Engineer: The target is the putative Se/S carrier protein-like domain-containing protein from Photobacterium, and the binder is a nanobody. These are the two starting sequences, each numbered sequentially along its own chain rather than by an antibody scheme.
Target: MEDSVTYIITFNSSHQALKAESKLKKAALLPKLISSPRAISSKCGFCIALEKCDWPNMTDTLKQLNVEYTHLYTRKLLNGVKHYDQQD
Starting binder: QVQLQESGGGSVQAGGSLRLSCVASGSISSFPITDWYRQAPGKQRELVAGISSDGETAYGDFVKGRFTISRDNAKNTVYLQMDSLKPEDTAVYYCAAIEPEGEDLFNGYWGHGTQVTVSS

The predicted pose of the binder on its target:
């Protein structure tokens, strides 16, 4: 993926988000804990952004790392406007 | 072992304000996330607000700008400023904190709760 794509991972709880962050840090994916965007429905106030991704299939990567999560989104910035697409 | 104690609850008229405090027995600055939850009778607990160790804040959809979470590390305290209170905000408010316990392990702690009652 040559264009800058950000993955947004959502969770059911802060506990789940922190466990995911720990696992993603160990895999050197550089996770960033952020507040959930208003465009995304989430029961947890926090989600994880992965901004620099060369991974061909993030869903498979999350399964391999045994990361528990609710949904995976991609965020693209088109003319300064954010667009979110659910990937699962 | 971490203990959390909420305070600042009470009775208030609709449109009023309250400030809740959550004091930790350990260092609050070491907690990756501290949250406020609330539970009204017969309802499930719901997120009110959260604050991360990096200062990122998040709010439940119902808050709509009326509440503000903040942290004072020197006082080991997390605050919830509640403005423009409505009767539907009546609930027990709980402080919850998550502490790392090692690799990929986290412990959760809850306070005993403080009652907030908003009358019309």
């Amino acid at each position: 993926m040559e264009d800058s794509v950000t993955y947004i991972i959502t969770f059911n709880s802060s506990h789940q988000a922190l466990k995911a962050e720990s696992k993603l840090k160990k895999a050197a994916l550089l996770p960033k804990l952020i507040s959930s965007p208003r465009a995304i429905s989430s029961k947890c106030g926090f989600c994880i952004a992965l901004e620099k991704c060369d991974w061909p299939n993030m869903t498979d990567t999350l399964k391999q790392l045994n990361v528990e999560y609710t949904h995976l989104y991609t965020r693209k910035l088109l003319n300064g406007v954010k667009h979110y697409d659910q990937q699962d | 072992q971490v203990q959390l104690q909420e305070s600042g609850g009470g009775s208030v008229q609709a449109g009023g304000s309250l400030r809740l405090s959550c004091v930790a027995s350990g260092s609050i600055s070491s907690f990756p996330i501290t949250d406020w939850y609330r539970q009204a009778p017969g309802k499930q607990r719901e997120l009110v607000a959260g604050i991360s160790s990096d200062g990122e804040t998040a709010y439940g959809d119902f808050v709509k700008g009326r509440f503000t979470i903040s942290r004072d590390n020197a006082k080991n305290t997390v605050y919830l400023q509640m403005d423009s209170l409505k009767p539907e905000d009546t609930a027990v408010y709980y402080c919850a904190a998550i502490e790392p316990e090692g690799e990929d392990l986290f412990n959760g702690y809850w306070g005993h709760g403080t009652q907030v009652t908003v009358s019309s």
Which part of the target does the binder cover?

Analyst: A patch with two characters. The target's Leu18, Leu33, Ile34 and Phe46 form a greasy area, while its Ser14, Ser22, Lys19, Lys23 and Lys26 offer polar and positively charged groups. In the modelled complex, the binder's first loop sets Pro32 and Ile33 against Leu18 and hydrogen-bonds Asp35 to Ser14. Its second loop covers Phe46 and Ser35 with Ser52, Glu56 and Ala58. Its third loop brings Ile98 and Phe106 to the His15 and Leu18 helix, and Glu103 and Asp104 to Lys26. Nothing here has been tested at the bench: the structures and the effects of mutations alike are model-based predictions.

Engineer: The first step is Glu103Asp, in the third loop. Is it beneficial, detrimental or neutral?

Analyst: Neutral, by prediction, so the parent stays as it is. Glu103 lies against the target's Lys26 and forms a salt bridge with it. Asp103 has only a glancing contact there, probably because its side chain is shorter. Neighbouring Asp104 gains contact with Lys23, while Phe106 loses its packing against His15.

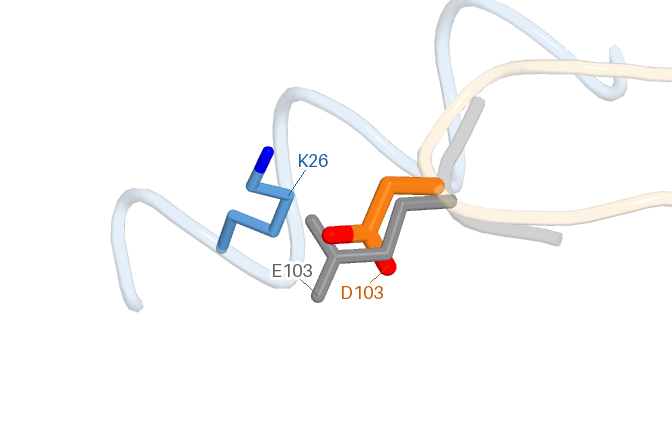
Close-up of Glu103Asp, with the old side chain in gray, the new one in orange and the target's Lys26 in blue. These views use one predicted model apiece and draw its polar contacts as dashes; the text goes by what most predictions agree on, which may be fewer bonds.

Engineer: Next, Ile51Lys/Glu56Asp/Phe106Ile on the same parent. Does this hurt binding?

Analyst: Yes, predicted binding is worse, and the parent is kept. In the parent, Ile51 just grazes the target's Phe46, Glu56 lies on Ile34 and Phe46 and hydrogen-bonds to Ser35, and Phe106 covers His15, Leu18 and Lys19. The model can't place any of the three replacements reliably. Phe106Ile does give up an aromatic ring, but the three changes came together, so the loss can't be pinned on one.

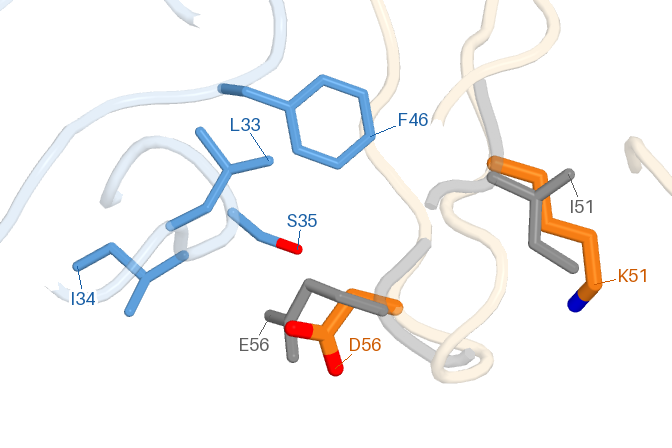
Close-up of Glu56Asp and Ile51Lys, with the target's Leu33, Ile34, Ser35 and Phe46.

Engineer: What consequence does Gly50Leu/Glu56Thr/Ile98Asn have for binding?

Analyst: Binding is predicted to become weaker, and the parent stands. Gly50 makes only slight contact with the target's Phe46, so the larger stakes are at Glu56, which reaches Ser35, and at Ile98, which nestles against Ser14, His15 and Leu18. Ile98Asn puts a polar side chain where a greasy one met Leu18, a plausible cost. None of the new side chains has a dependable position, and the trio can't be separated.

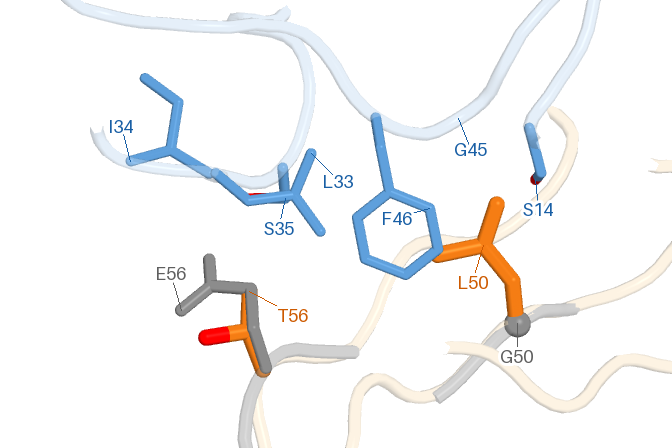
Close-up of Glu56Thr and Gly50Leu, the variant laid onto the earlier design's pose, with the target's Ser14, Leu33, Ile34, Ser35, Gly45 and Phe46.

Engineer: Is Gly50Arg/Ala58Gly/Phe106Trp predicted to improve on the parent?

Analyst: No, it is a large step backward in the predictions, and it is dropped. Ala58 rests on the target's Ser35, Gly45 and Phe46, and glycine would remove its small side chain. Phe106Trp keeps an aromatic ring but makes it bulkier. The model gives no trustworthy placement for the new residues, so which one does the damage stays open.

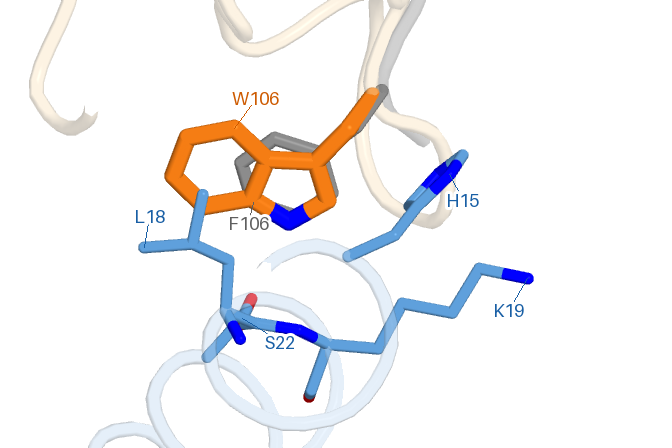
Close-up of Phe106Trp, the variant laid onto the earlier design's pose, with the target's His15, Leu18, Lys19 and Ser22.

Engineer: Now a single mutation in the first loop, Asp35Leu. Beneficial, detrimental or neutral?

Analyst: Detrimental, according to the prediction, so Asp35 remains in the parent. Asp35 hydrogen-bonds to the target's Ser14. Leucine's side chain can't form a hydrogen bond, which probably accounts for the loss, although its position in the complex is uncertain.

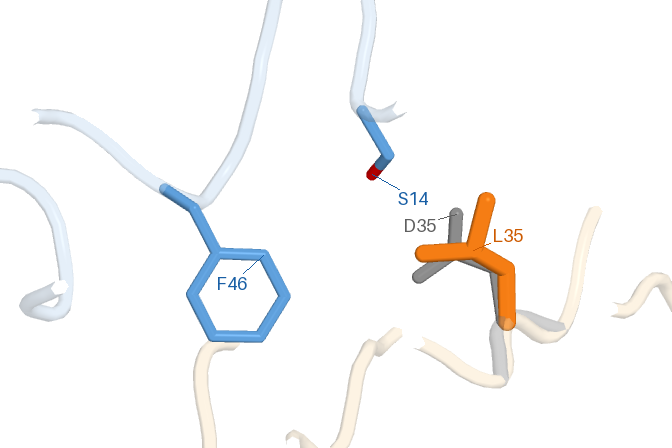
Close-up of Asp35Leu, the variant laid onto the earlier design's pose, with the target's Ser14 and Phe46.

Engineer: Does Ser52Arg, in the second loop, hurt binding?

Analyst: Yes, it is predicted to bind less well, and the parent keeps Ser52. This small residue sits against the target's Phe46. Arginine is much larger and carries a positive charge, a likely poor match for that greasy neighbour. The model doesn't settle where it would go.

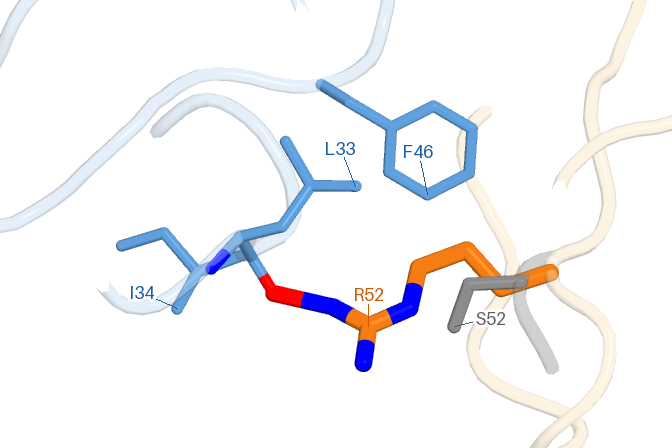
Close-up of Ser52Arg, with the target's Leu33, Ile34 and Phe46.

Engineer: What does Pro32Ala do to binding?

Analyst: Binding is predicted to become stronger, so the parent now carries Ala32. The contact with the target's Leu18 survives the change, and Asp104 in the third loop now also lies against Lys26. These contacts don't clearly explain the gain. They show only that proline isn't needed to cover Leu18.

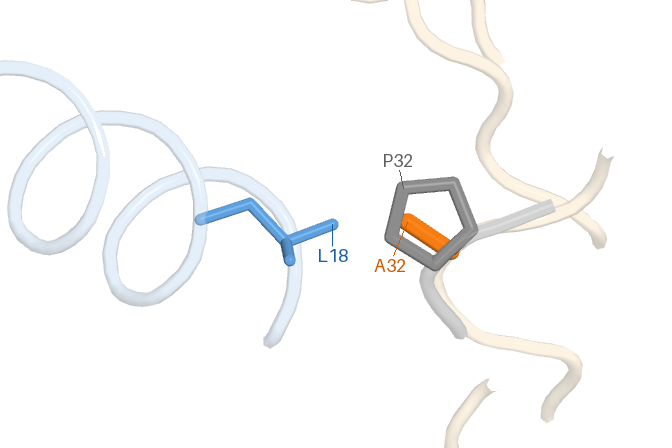
Close-up of Pro32Ala, with the target's Leu18.

Engineer: On the Ala32 parent, is Ala58Lys/Ile98Val/Glu103Gln an improvement?

Analyst: No, it is predicted to be far worse, and the parent is unchanged. Ala58 touches the target's Gly45 and Phe46, Ile98 packs against Ser14, His15 and Leu18, and Glu103 now only brushes Lys26. Ala58Lys puts a long, charged side chain beside Phe46, a plausible problem. Still, all three new residues are poorly placed by the model, and the mutations weren't separated.

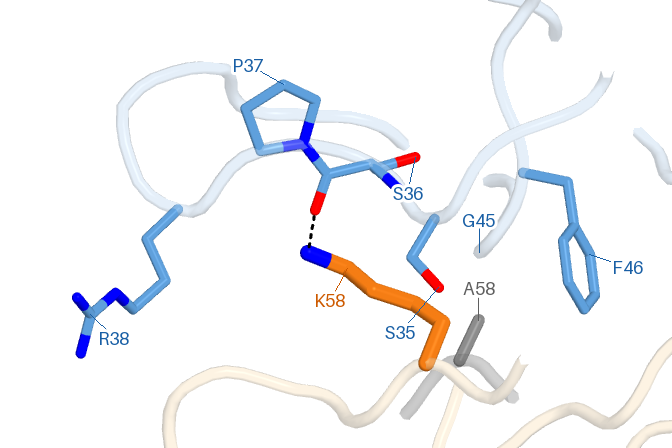
Close-up of Ala58Lys, with the target's Ser35, Ser36, Pro37, Arg38, Gly45 and Phe46.

Engineer: Then Ile33Ala/Thr57Asp/Ile98Leu. Which label fits?

Analyst: Detrimental, by a wide margin in the predictions, so none of it is kept. Ile33 fills space against the target's Ser14, Leu18, Leu33 and Phe46, and alanine has much less greasy surface to offer there. Thr57 has only light contact with Ser35 and Phe46, while Ile98Leu stays greasy. Losing bulk at 33 is a reasonable suspect, not a proven one, since the variant's contacts are unresolved.

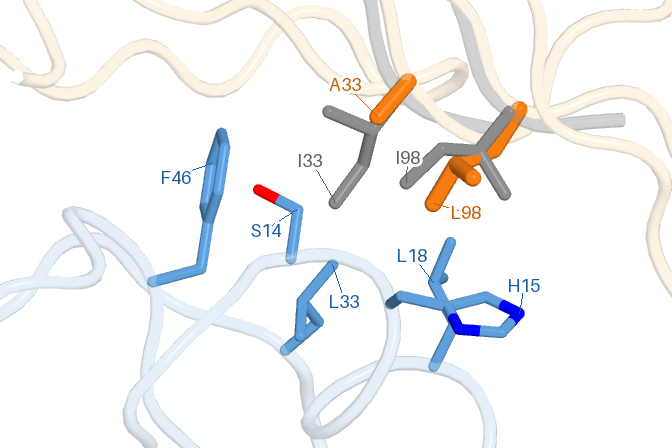
Close-up of Ile98Leu and Ile33Ala, the variant laid onto the earlier design's pose, with the target's Ser14, His15, Leu18, Leu33 and Phe46.

Engineer: Does Ala32Met/Thr57Met/Asp104Tyr hurt binding?

Analyst: No, predicted binding is essentially unchanged, and the parent stays. Met32 still covers the target's Leu18, and Met57 just reaches Ser35. At 104, the hydrogen bond to Ser22 and the salt bridge with Lys26 disappear, but the tyrosine lies across Ser22, Lys23 and Lys26. That broader contact may offset the lost charge pairing, though the other two mutations could also contribute.

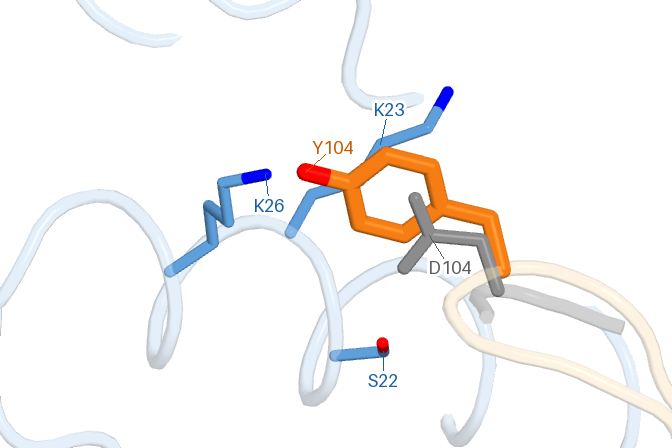
Close-up of Asp104Tyr, with the target's Ser22, Lys23 and Lys26.

Engineer: What consequence does Glu56Ile have, on its own?

Analyst: Binding is predicted to become stronger, and Ile56 joins Ala32 in the parent. Glu56 had a hydrogen bond to the backbone of the target's Ser35 and lay against Ile34, Ser35 and Phe46. Ile56 gives up the hydrogen bond but stays packed on Ile34 and Phe46. A greasy side chain probably suits those two neighbours better than a charged one.

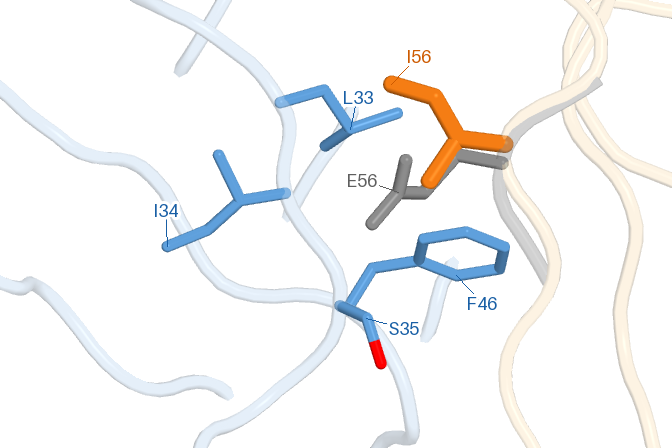
Close-up of Glu56Ile, with the target's Leu33, Ile34, Ser35 and Phe46.

Engineer: Is Ala32Pro/Ser52Thr/Ile56Arg an improvement on that parent?

Analyst: No, it is predicted to be much worse, and the parent holds. Pro32 still meets the target's Leu18, and Thr52 still meets Phe46. The visible change is at 56, where arginine loses the packing on Ile34 and only skims Leu33, Ser35 and Phe46. A charged group in greasy surroundings fits that picture, but the three mutations were made together.

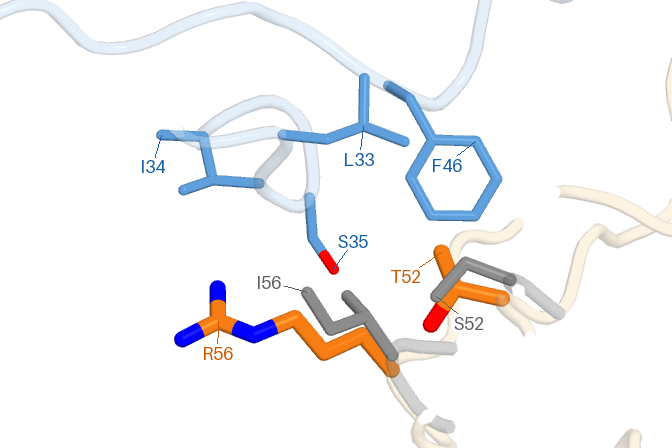
Close-up of Ile56Arg and Ser52Thr, with the target's Leu33, Ile34, Ser35 and Phe46.

Engineer: And Asp35Ile/Ser52Gly/Ile56Met: beneficial, detrimental or neutral?

Analyst: Detrimental, and strongly so in the predictions; the parent doesn't change. Isoleucine at 35, like the leucine tried earlier, can't hydrogen-bond to the target's Ser14 through its side chain. Ser52Gly also removes the side chain that touched Phe46, while Ile56Met remains greasy. With no reliable positions for the new residues, their shares of the loss are unknown.

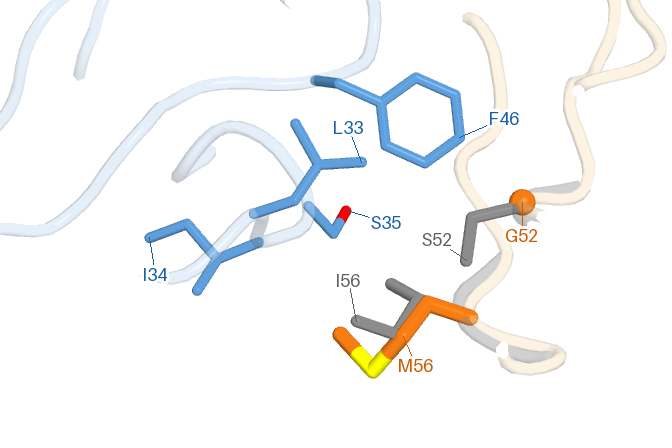
Close-up of Ile56Met and Ser52Gly, the variant laid onto the earlier design's pose, with the target's Leu33, Ile34, Ser35 and Phe46.

Engineer: Does the single mutation Ala58Asn hurt binding?

Analyst: Yes, a large loss is predicted, so Ala58 stays. The alanine sits on the target's Gly45 and Phe46. Asparagine is bigger and more polar, which may suit that spot poorly, but the model doesn't fix its position well enough to show what goes wrong.

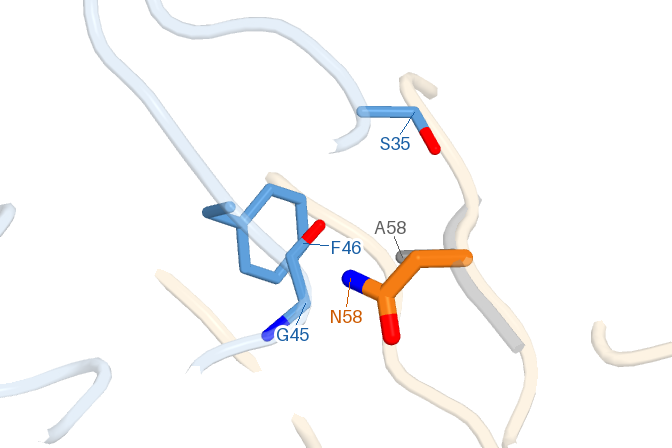
Close-up of Ala58Asn, with the target's Ser35, Gly45 and Phe46.

Engineer: What happens to binding with Ile51Pro/Ile56Val/Phe106Val?

Analyst: It is predicted to become far weaker, and the parent is retained. Phe106 covers the target's His15, Leu18, Lys19 and Ser22, and valine is smaller and lacks the ring. Ile56Val is a milder trim beside Ile34 and Phe46, and Ile51 had little contact to lose. Phe106Val is therefore a natural suspect, but the contacts of the new residues are unclear and nothing isolates it.

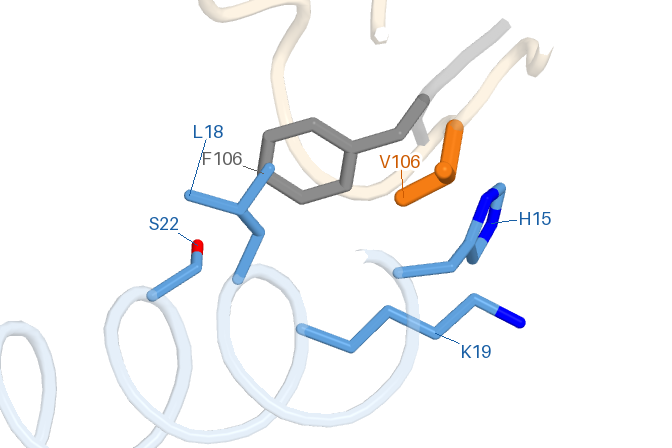
Close-up of Phe106Val, the variant laid onto the earlier design's pose, with the target's His15, Leu18, Lys19 and Ser22.

Engineer: Is Asp35Glu/Ile56Leu/Gly108Thr predicted to beat the parent?

Analyst: Yes, it is an improvement in the predictions, and all three mutations enter the parent. Glu35 keeps the hydrogen bond to the target's Ser14. Leu56 packs on Leu33 as well as Ile34 and Phe46, and Thr108 lightly meets His15. The backbone of Thr57 gains a hydrogen bond to Ser35. Against that, Ile33 loses Leu33, and Phe106 loses its packing on His15 and Ser22. The gain belongs to the set, not to any one member.

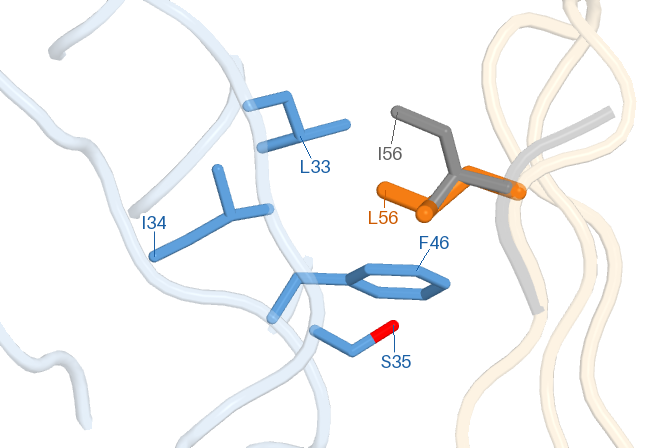
Close-up of Ile56Leu, with the target's Leu33, Ile34, Ser35 and Phe46.

Engineer: Ala58Asn comes up again, now on this new parent. Which label does it get?

Analyst: Detrimental again, by prediction, and Ala58 is kept. This time the asparagine is placed: it hydrogen-bonds to the backbone of the target's Gly45 and still lies on Gly45 and Phe46. Ser52 and Phe106 even gain contacts with Phe46 and His15. The contacts look richer, so they don't explain the loss.

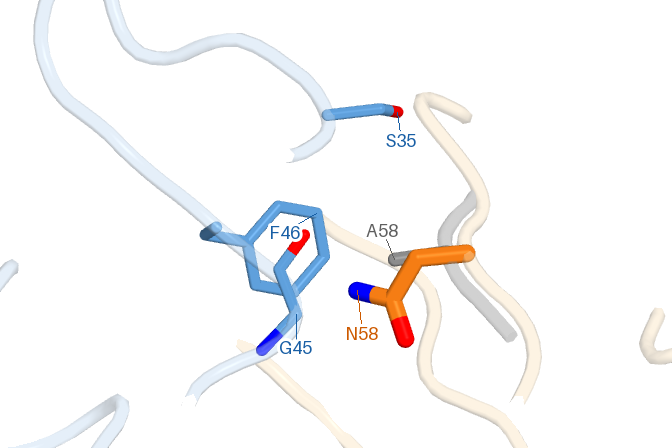
Close-up of Ala58Asn on the newer parent, with the target's Ser35, Gly45 and Phe46.

Engineer: Does Leu56Ile, which reverses one of the recent mutations, hurt binding?

Analyst: No, binding is predicted to be about the same, and the parent keeps Leu56. Ile56 trades the contact with the target's Leu33 for one with Ser35, while Ile33 regains Leu33. Two greasy side chains of equal size seem interchangeable here. That hints that the earlier gain owed more to Glu35, Thr108 or the combination than to Leu56.

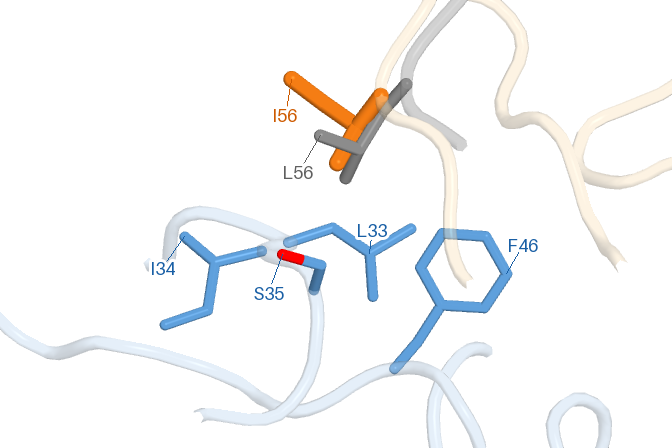
Close-up of Leu56Ile, with the target's Leu33, Ile34, Ser35 and Phe46.

Engineer: So which design comes out on top?

Analyst: The parent with Ala32, Glu35, Leu56 and Thr108, predicted to be far better than the starting binder, with moderate confidence in its modelled interface.
Best design: QVQLQESGGGSVQAGGSLRLSCVASGSISSFAITEWYRQAPGKQRELVAGISSDGLTAYGDFVKGRFTISRDNAKNTVYLQMDSLKPEDTAVYYCAAIEPEGEDLFNTYWGHGTQVTVSS

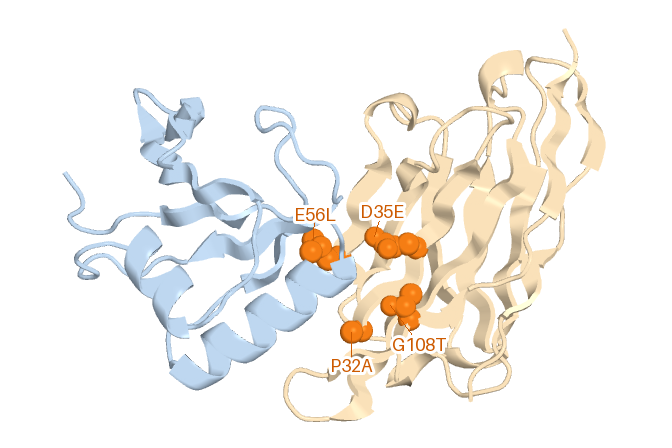
The whole final complex, with the target in pale blue, the binder in pale orange and the side chains that differ from the start as orange spheres.

Engineer: What does this target want from a binder?

Analyst: The predictions favor a greasy centre with polar contacts around it. Position 56 should carry leucine or isoleucine against the target's Ile34 and Phe46; isoleucine beat glutamate there on its own, and arginine appeared only in a losing group. Position 35 wants an acid that hydrogen-bonds to Ser14, not a greasy residue. Beside Phe46, keep 52 and 58 small: Ser52Arg alone and Ala58Asn, tried twice alone, were all unfavorable. Alanine is preferred to proline at 32.

Ile33, Ile98 and Phe106 cover the surface around Leu18, and every group that replaced any of them lost. None was tested singly, so keeping them is prudent rather than proven. Near Lys26, acids at 103 and 104 make sensible charge partners, but the demand looks loose: aspartate at 103 was neutral, as was a group containing tyrosine at 104. Above all, avoid judging a mutation by its contact list alone, because Ala58Asn gained contacts and was still predicted to bind less well.